The target, a cyanobacterial transposase helix-turn-helix domain-containing protein: MKSYTWAYIQKYSKQTKRLLGIDYQQLKQLIALGKLLNQNNKEKIEKTKTRINQSGSGNHPKLSEEEQIILMLIYLRHNVSFQFLGLVFQVSESTAHNIFTYLAKTF

The starting antibody Fv: VH: QVQLVQSGAEVKKPGASVKVSCKASGYTFGLYLFHWVRQAPGQGLEWMGYILFQLGTTKYNEKFKGKATMTSDTSASTAYMELSSLRSDDTAVYYCARRDISENELDYWGQGTTVTVSS VL: DIVMTQSPSTLSASVGDRVTITCKASQSISNYLAWYQQKPGKAPKLLISDASTLASGVPSRFSGSGSGTEFTLTISSLQPDDFATYFCQQGYTQRLTFGQGTKLEIK

The predicted pose of the binder on its target:
């Protein structure tokens, strides 16, 4: 099952501030910043590691970058558990926690 | 409302450096990339790189690594580009241009700074 | 790098003509295509973003279309102020690239 959170926000963009605590333009900029920072992380890893280590499949994210950021914002705005976020985003509780931890360190 | 004002024309000898400034006014809130684009006489537009104004993160076109150094001063609302070890083929107009980080286009451009390198 | 190829390189036309300039990308860039107008001695000016969105203050005789790899800029009835050089630019990647330009000259 695929998460609908990003699609819902895009369709009802005027509700973004109520749902996530920032408005839609701010969300788009935060997503773009996250993508830029994540790309820089990938390039840094690529330059410092062998090609063999890069090609693994085990840690690939199950959520899009947009959905990961929405997960973080829902946690911060609504202070729900990572188990609840796992339910909503169809990932494990530990995956939800790891997404939040990664983004908090990256931003 | 947004305006980018660049420093004035420069005439330099080979081997010198030049630092071009780009002062932004008429803010909106948010995160912006300041791109540097050069145009040699009679030529097209060539992307040199960007700086993420608020954070100082840069990305360079490989052709200009070691030639160009991009910096920002948030307190002065100014982006800078320094060109080192100037050669005659560095003669060009250098533009700064702004991109909202969430968009794909350069919505505002500075007036350009002509750098002439001649012996 | 994504190569942007414009055609024609030079276009001669008369006031009142309908003109079309094309821009081809070496790979799909979705609709992340901008058009700029540049007059001699002046900075480029944004005309169109996202392939078809007219920038504020740009006359409605300008229009853009296309997606993927092929894009067009159309001027429906050429005015004296429209004789200039036109550039396309892809924004699909963080490394922006420009077409080589199309010089629109008076016939």
């Amino acid at each position: 099952m695929k998460s609908y959170t990003w699609a819902y926000i895009q369709k009802y963009s005027k509700q973004t501030k109520r749902l996530l605590g920032i408005d839609y333009q701010q969300l788009k900029q935060l997503i773009a910043l996250g993508k830029l920072l994540n790309q820089n992380n990938k390039e840094k890893i690529e330059k410092t590691k062998t090609r063999i280590n890069q090609s693994g499949s085990g840690n690939h994210p199950k959520l899009s970058e947009e959905e990961q950021i929405i997960l973080m914002l829902i946690y911060l705005r609504h202070n729900v558990s990572f188990q609840f976020l796992g339910l909503v985003f169809q990932v494990s509780e530990s995956t939800a926690h790891n997404i939040f931890t990664y983004l908090a360190k990256t931003f | 409302q947004v305006q980018l004002v660049q420093s004035g024309a420069e005439v330099k000898k080979p081997g010198a450096s030049v630092k071009v400034s780009c002062k932004a006014s008429g803010y909106t809130f948010g995160l912006y990339l300041f791109h540097w684009v050069r145009q040699a006489p009679g030529q097209g537009l060539e992307w040199m790189g960007y700086i993420l104004f608020q954070l100082g993160t840069t990305k360079y076109n490989e052709k200009f690594k070691g030639k160009a150094t991009m910096t920002s001063d948030t307190s002065a609302s100014t982006a800078y580009m320094e060109l080192s070890s100037l050669r005659s083929d560095d003669t060009a107009v250098y533009y700064c241009a702004r991109r909202d980080i969430s968009e794909n286009e350069l919505d505002y451009w500075g007036q350009g700074t002509t750098v002439t390198v001649s012996s | 790098d994504i190569v942007m190829t414009q055609s024609p390189s030079t276009l001669s036309a008369s006031v009142g003509d309908r003109v079309t300039i094309t821009c081809k990308a070496s790979q799909s860039i979705s609709n992340y295509l901008a058009w700029y107008q540049q007059k001699p001695g002046k900075a480029p000016k944004l005309l169109i973003s996202d392939a078809s969105t007219l920038a504020s203050g740009v006359p409605s005789r300008f229009s853009g279309s296309g997606s993927g790899t092929e894009f067009t800029l159309t001027i429906s009835s050429l005015q004296p102020d429209d004789f200039a050089t036109y550039f396309c630019q892809q924004g699909y990647t963080q490394r922006l690239t420009f077409g080589q330009g199309t010089k629109l000259e008076i016939k």

The site is mainly a helical stretch of the target, running from polar Gln25, Lys28 and Gln29, through hydrophobic Ala32, Leu33, Leu36 and Leu37, to Asn40, with Thr106 and Phe107 nearby. Antibody residues are marked heavy or light, and numbering is sequential along each chain. All structures and outcomes here are computed predictions, untested by experiment. Each variant is made from, and compared with, the working design, the best so far.

## Heavy L31V

What happens when a CDR-H1 leucine shortens to valine?

Result: L31V is predicted to bind about as well, and is not kept. The backbone hydrogen bond to target Gln29 survives, while contact with target Leu33 disappears at little apparent cost.

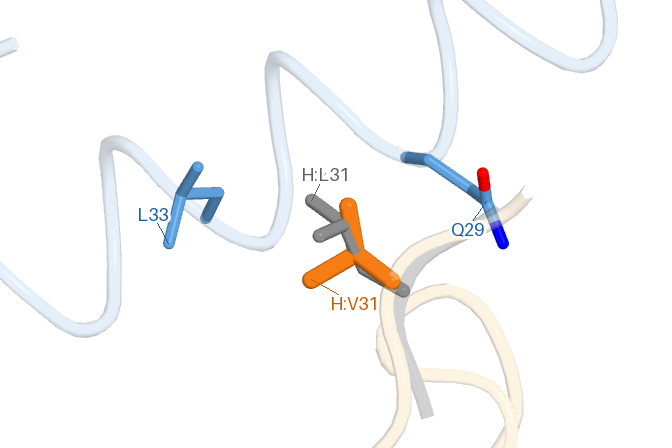
Heavy L31V, with the old side chain gray, the new one orange, and target Gln29 and Leu33 blue. These views use one predicted model apiece and draw its polar contacts as dashes; the text follows the consensus of the predictions, so the two can differ.

## Heavy G30T

Can the neighbouring glycine take a threonine side chain?

Result: G30T is predicted to weaken binding greatly. Heavy Gly30 only grazes target Gln29, yet with threonine the antibody cannot be placed reliably. The loop may need glycine's small size or backbone freedom.

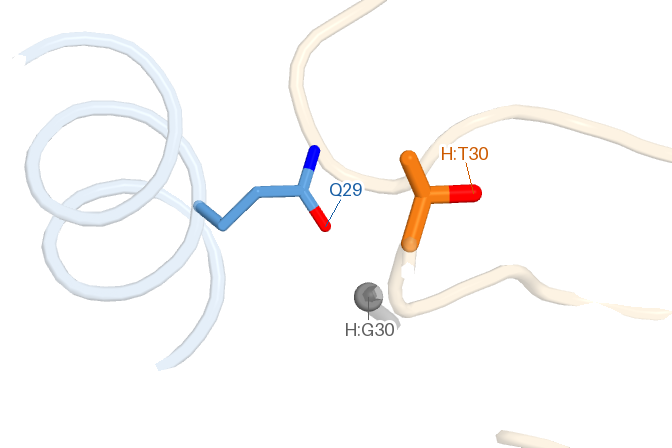
Heavy G30T beside target Gln29.

## Light S30N

Does exchanging serine for asparagine in CDR-L1 matter?

Result: Predicted binding is essentially unchanged by S30N, so serine stays. Neither residue touches the target consistently. Elsewhere, heavy Ser102 loses its hydrogen bond to target Gln25 without evident penalty.

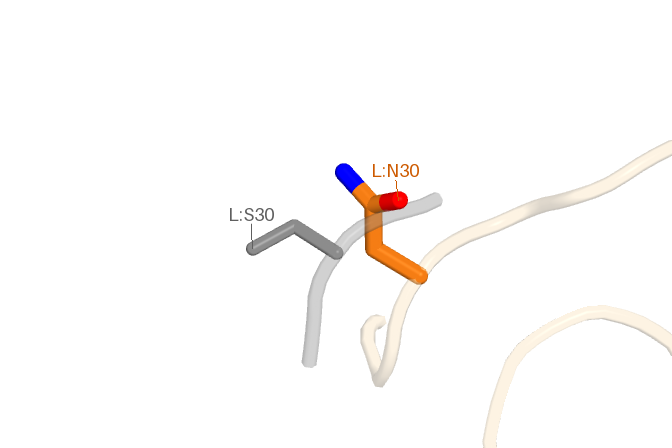
Light S30N, with no target residue near enough to draw.

## Heavy I101S

What if a CDR-H3 isoleucine becomes a small, polar serine?

Result: I101S is predicted to bind far worse. Heavy Ile101 lies against target Gln29, Ala32 and Leu33, whereas the variant finds no dependable docking position. Serine probably offers too little nonpolar surface for this patch.

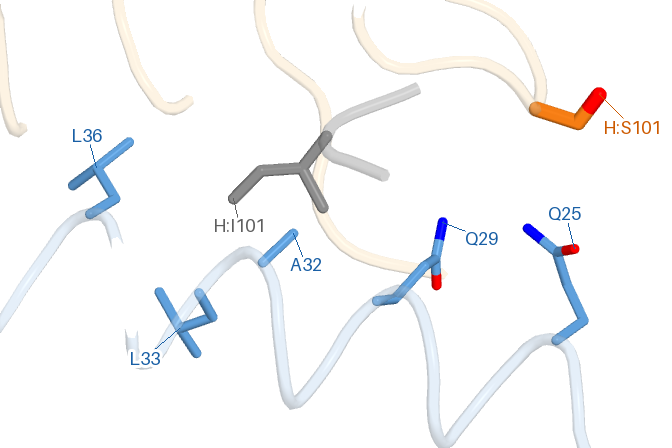
Heavy I101S laid onto the working design's pose, near target Gln29, Ala32 and Leu33.

## Heavy E103Y

Can an aromatic ring stand in for a CDR-H3 glutamate?

Result: E103Y is predicted to weaken binding sharply. Heavy Glu103 forms a salt bridge with target Lys28, which neutral tyrosine cannot do, and the variant's placement becomes uncertain. Lost charge, added bulk or both may be responsible.

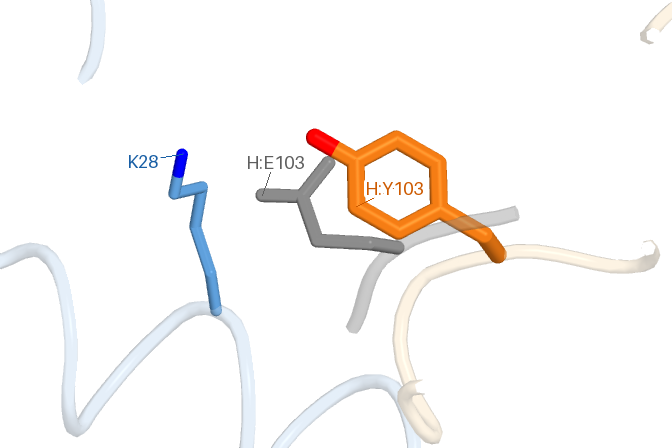
Heavy E103Y beside target Lys28.

## Heavy I101W + S102R

How does CDR-H3 respond to two larger residues, tryptophan and arginine?

Result: The pair is predicted to bind much worse. Before the change, heavy Ile101 meets the hydrophobic patch, while heavy Ser102 hydrogen-bonds to target Gln25 and rests against Lys28 and Gln29. Afterwards, no convincing complex forms. Crowding or repulsion from target Lys28 is plausible, but neither mutation can be singled out.

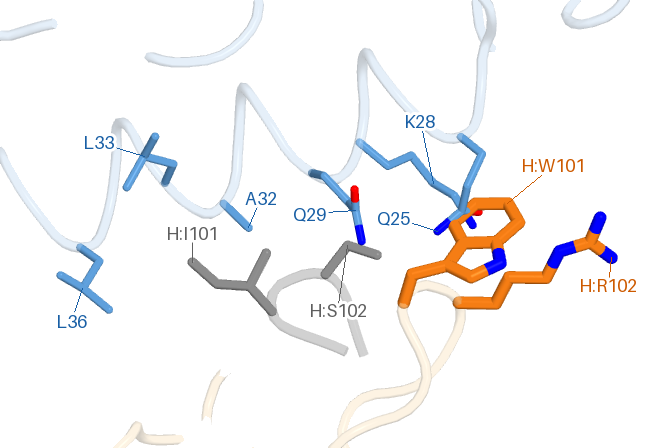
Heavy I101W + S102R laid onto the working design's pose, near target Gln25, Lys28, Gln29 and Leu33.

## Heavy L31M

Would unbranched methionine serve in place of the CDR-H1 leucine?

Result: L31M is predicted to weaken binding greatly. Leucine's contacts with target Gln29 and Leu33 give way to an unsettled arrangement. Since valine gives up Leu33 harmlessly, the contacts do not explain this.

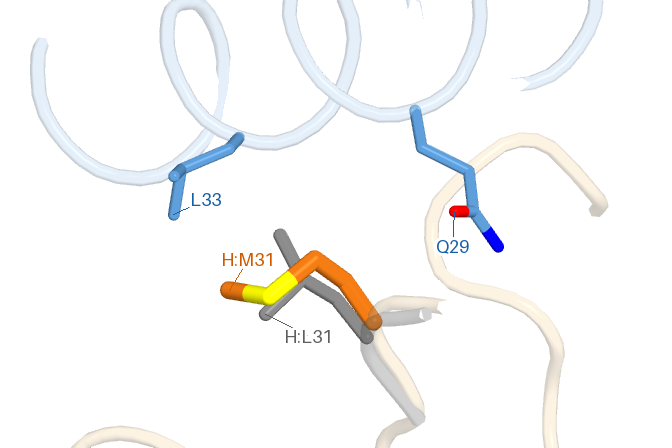
Heavy L31M beside target Gln29 and Leu33.

## Heavy S102T

How much can one added methyl group in CDR-H3 matter?

Result: S102T is predicted to bind far worse. Threonine retains a hydroxyl like the one serine offers target Gln25, yet the antibody has no reliable placement. The space beside target Lys28 and Gln29 may be too tight for anything larger than serine.

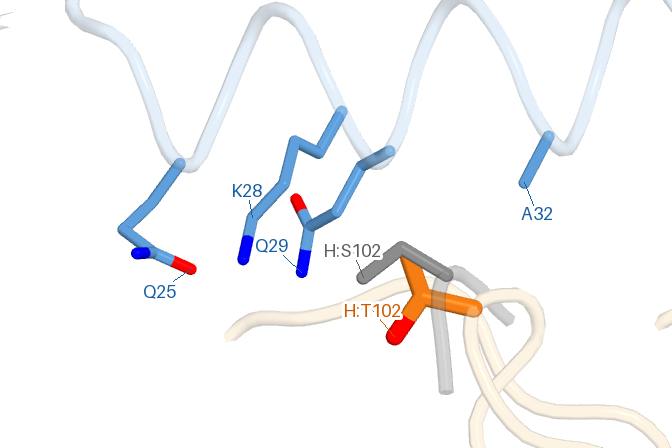
Heavy S102T among target Gln25, Lys28, Gln29 and Ala32.

## Heavy L31F + R99Q

What follows from putting phenylalanine in CDR-H1 while removing a positive charge from CDR-H3?

Result: L31F + R99Q is predicted to strengthen binding, and both enter the working design. Like leucine, heavy Phe31 contacts target Leu33 and hydrogen-bonds through its backbone to Gln29. Heavy position 99 makes no lasting target contact before or after. The contacts therefore reveal neither the cause nor which mutation matters.

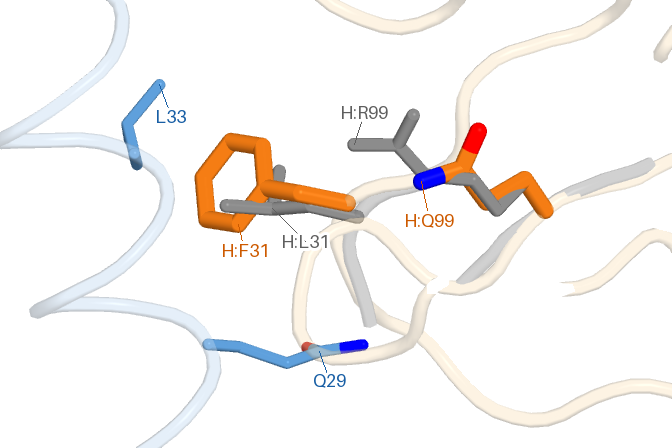
Heavy L31F + R99Q with target Gln29 and Leu33.

## Heavy L55Y

What does tyrosine do in place of a CDR-H2 leucine?

Result: L55Y is predicted to bind better and is carried forward. Leucine only brushes target Leu33 and Leu37, while tyrosine settles against both and reaches Phe107. Heavy Thr57 also gains contact with target Leu36. The broad ring probably covers this hydrophobic surface more fully.

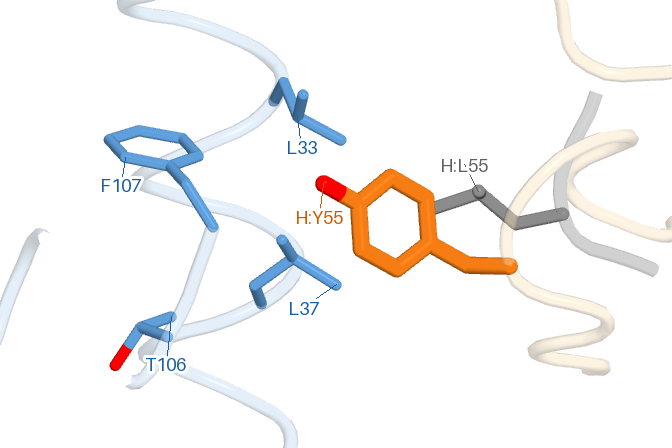
Heavy L55Y with target Leu33, Leu37, Thr106 and Phe107.

## Heavy G30F + Y55F

How do phenylalanines fare at these CDR-H1 and CDR-H2 positions?

Result: Together they are predicted to weaken binding greatly. Heavy Phe30 lacks glycine's faint contact with target Gln29, although heavy Phe31 now leans on that residue. Heavy Phe55 keeps target Leu33 and Leu37 but loses Phe107, and heavy Thr57 leaves target Leu36. G30T makes the glycine replacement a suspect, but the effects are not separated.

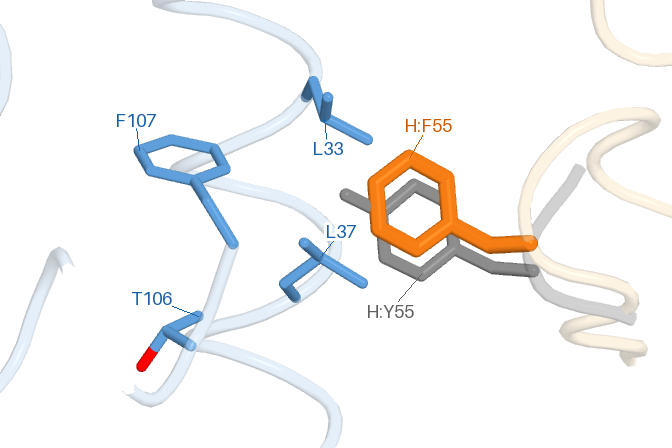
Heavy Y55F with target Leu33, Leu37, Thr106 and Phe107.

## Heavy G30L + I101D

What about leucine in CDR-H1 combined with aspartate in CDR-H3?

Result: This variant is predicted to bind far worse. Heavy Gly30 and Ile101 both border target Gln29, and with their replacements no trustworthy complex emerges. Burying a charge against target Ala32 and Leu33 is likely costly, though losing glycine could also contribute.

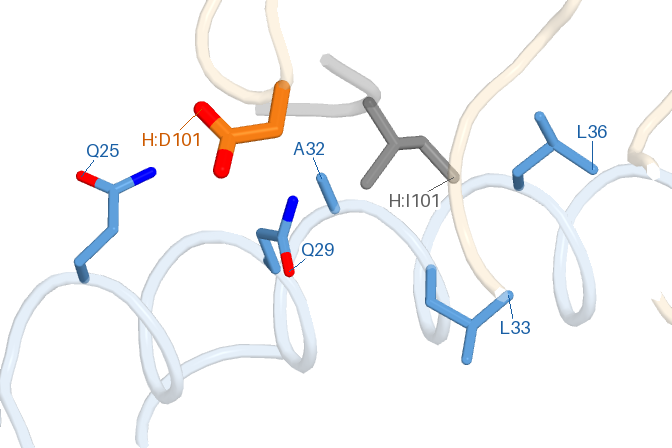
Heavy I101D laid onto the working design's pose, near target Gln29, Ala32 and Leu33.

## Heavy Y55M

Can flexible methionine do the job of the CDR-H2 tyrosine?

Result: Y55M is predicted to weaken binding, so tyrosine stays. Methionine still meets target Leu33 and Leu37 but misses Phe107, and heavy Thr57 parts from target Leu36. As with leucine here, hydrophobicity seems to achieve less without tyrosine's shape and reach.

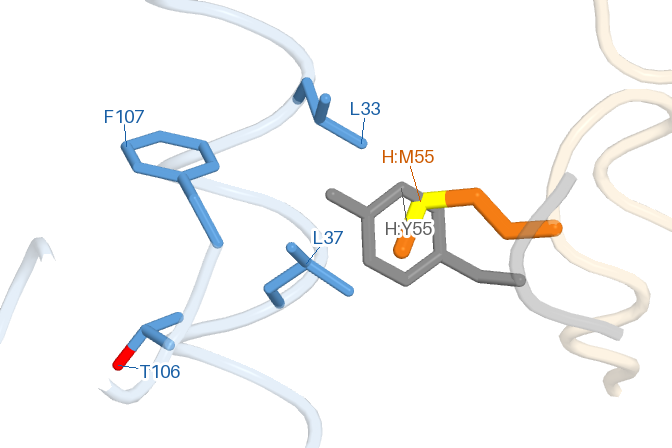
Heavy Y55M with target Leu33, Leu37, Thr106 and Phe107.

## Heavy L52I

Does moving a side-chain branch in CDR-H2 make a difference?

Result: L52I leaves predicted binding about level and is not adopted. Leucine touches target Leu33, whereas isoleucine touches Leu36. Heavy Tyr50 and Thr57 both lose target Leu36, with the threonine gaining target Asn40. The exchanges appear to cancel.

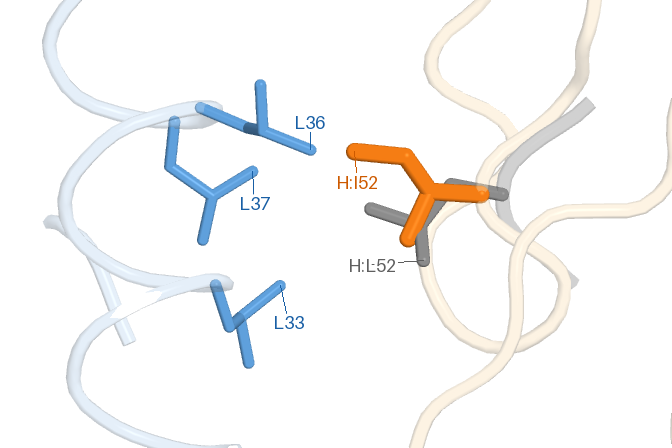
Heavy L52I with target Leu33, Leu36 and Leu37.

## Heavy I101V

What if the CDR-H3 isoleucine is trimmed by one carbon?

Result: With I101V, the antibody is predicted to bind worse. Valine retains target Gln29 and Ala32 but trades Leu33 for Leu36. Meanwhile, heavy Leu33, Tyr50 and Thr57 all lose touch with target Leu36. Isoleucine's extra length may help seat the helix against the neighbouring loops.

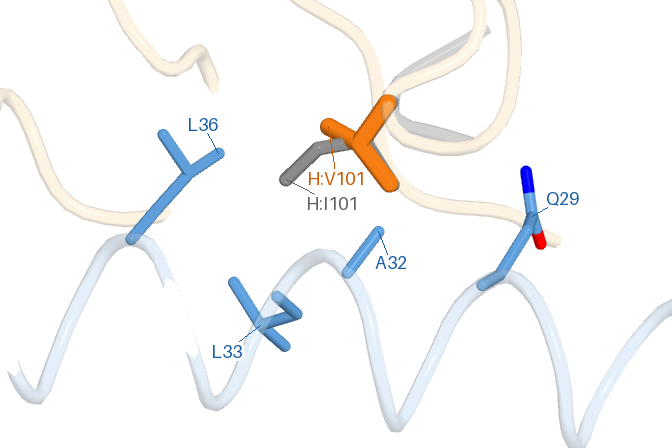
Heavy I101V with target Gln29, Ala32, Leu33 and Leu36.

## Heavy T57L

How does leucine compare with a CDR-H2 threonine?

Result: T57L is predicted to strengthen binding and joins the working design. Leucine keeps threonine's contact with target Leu36 and extends to Asn40, although heavy Leu33 loses target Leu36. A longer, nonpolar side chain plausibly suits this edge of the patch.

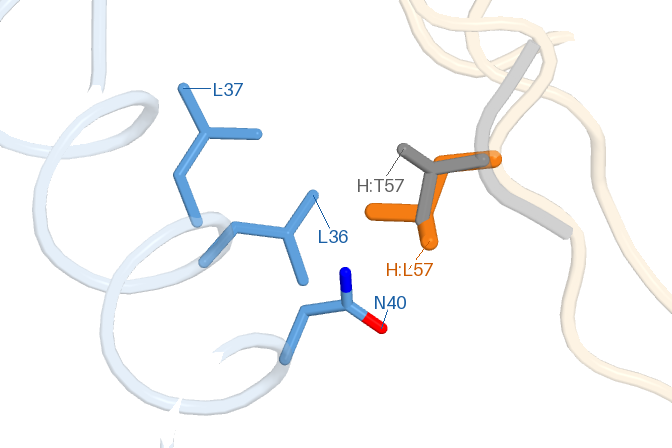
Heavy T57L with target Leu36, Leu37 and Asn40.

## Heavy L57Y + I101V

Does a larger residue in CDR-H2 complement a smaller one in CDR-H3?

Result: The combination is predicted to bind worse and is dropped. Heavy Tyr57 keeps target Asn40 but loses Leu36, while heavy Val101 again swaps target Leu33 for Leu36. Heavy Leu52 picks up both target leucines, but the salt bridge from heavy Glu103 to target Lys28 breaks. I101V is unfavourable alone, so tyrosine's share is unclear.

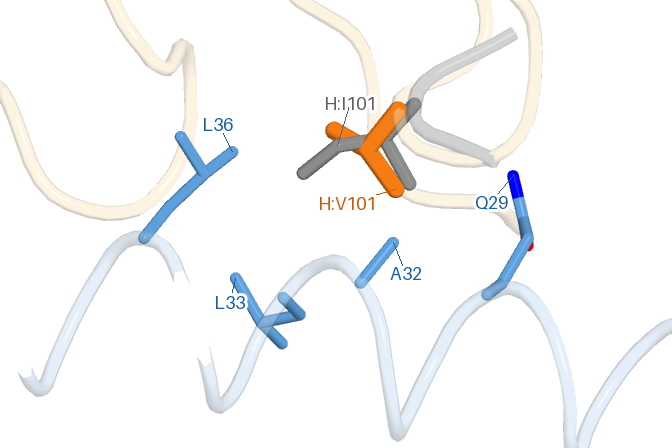
Heavy I101V with target Gln29, Ala32, Leu33 and Leu36.

## What the target wants

The best design carries heavy L31F + L55Y + T57L + R99Q. It is predicted to bind far better than the start, with a confidently modelled interface.

Its sequence: VH: QVQLVQSGAEVKKPGASVKVSCKASGYTFGFYLFHWVRQAPGQGLEWMGYILFQYGLTKYNEKFKGKATMTSDTSASTAYMELSSLRSDDTAVYYCARQDISENELDYWGQGTTVTVSS VL: DIVMTQSPSTLSASVGDRVTITCKASQSISNYLAWYQQKPGKAPKLLISDASTLASGVPSRFSGSGSGTEFTLTISSLQPDDFATYFCQQGYTQRLTFGQGTKLEIK

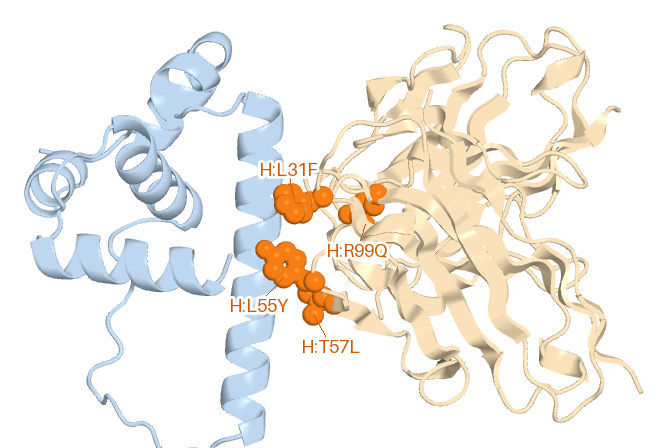
The final complex, with the target pale blue, the antibody pale orange and the side chains changed from the start as orange spheres.

At the polar end of the site, the predictions favor the original CDR-H3 contacts. Heavy Asp100, never varied, hydrogen-bonds to target Gln25 and Gln29, small heavy Ser102 fits beside them, and acidic heavy Glu103 pairs with target Lys28.

Across the hydrophobic patch, they favor closely fitted side chains: branched heavy Ile101 over target Ala32 and Leu33, aromatic heavy Tyr55 over target Leu33 and Leu37, and aliphatic heavy Leu57 against target Leu36 and Asn40. The tyrosine's contact with target Phe107 is not evident in the final interface, so it may be dispensable. Heavy Phe31 also meets target Leu33, though its benefit appears only in a variant that includes R99Q.

The predictions argue against replacing heavy Gly30, enlarging heavy Ser102, exchanging heavy Glu103 for tyrosine, making heavy Ile101 smaller or polar, and placing methionine at heavy position 31 or 55.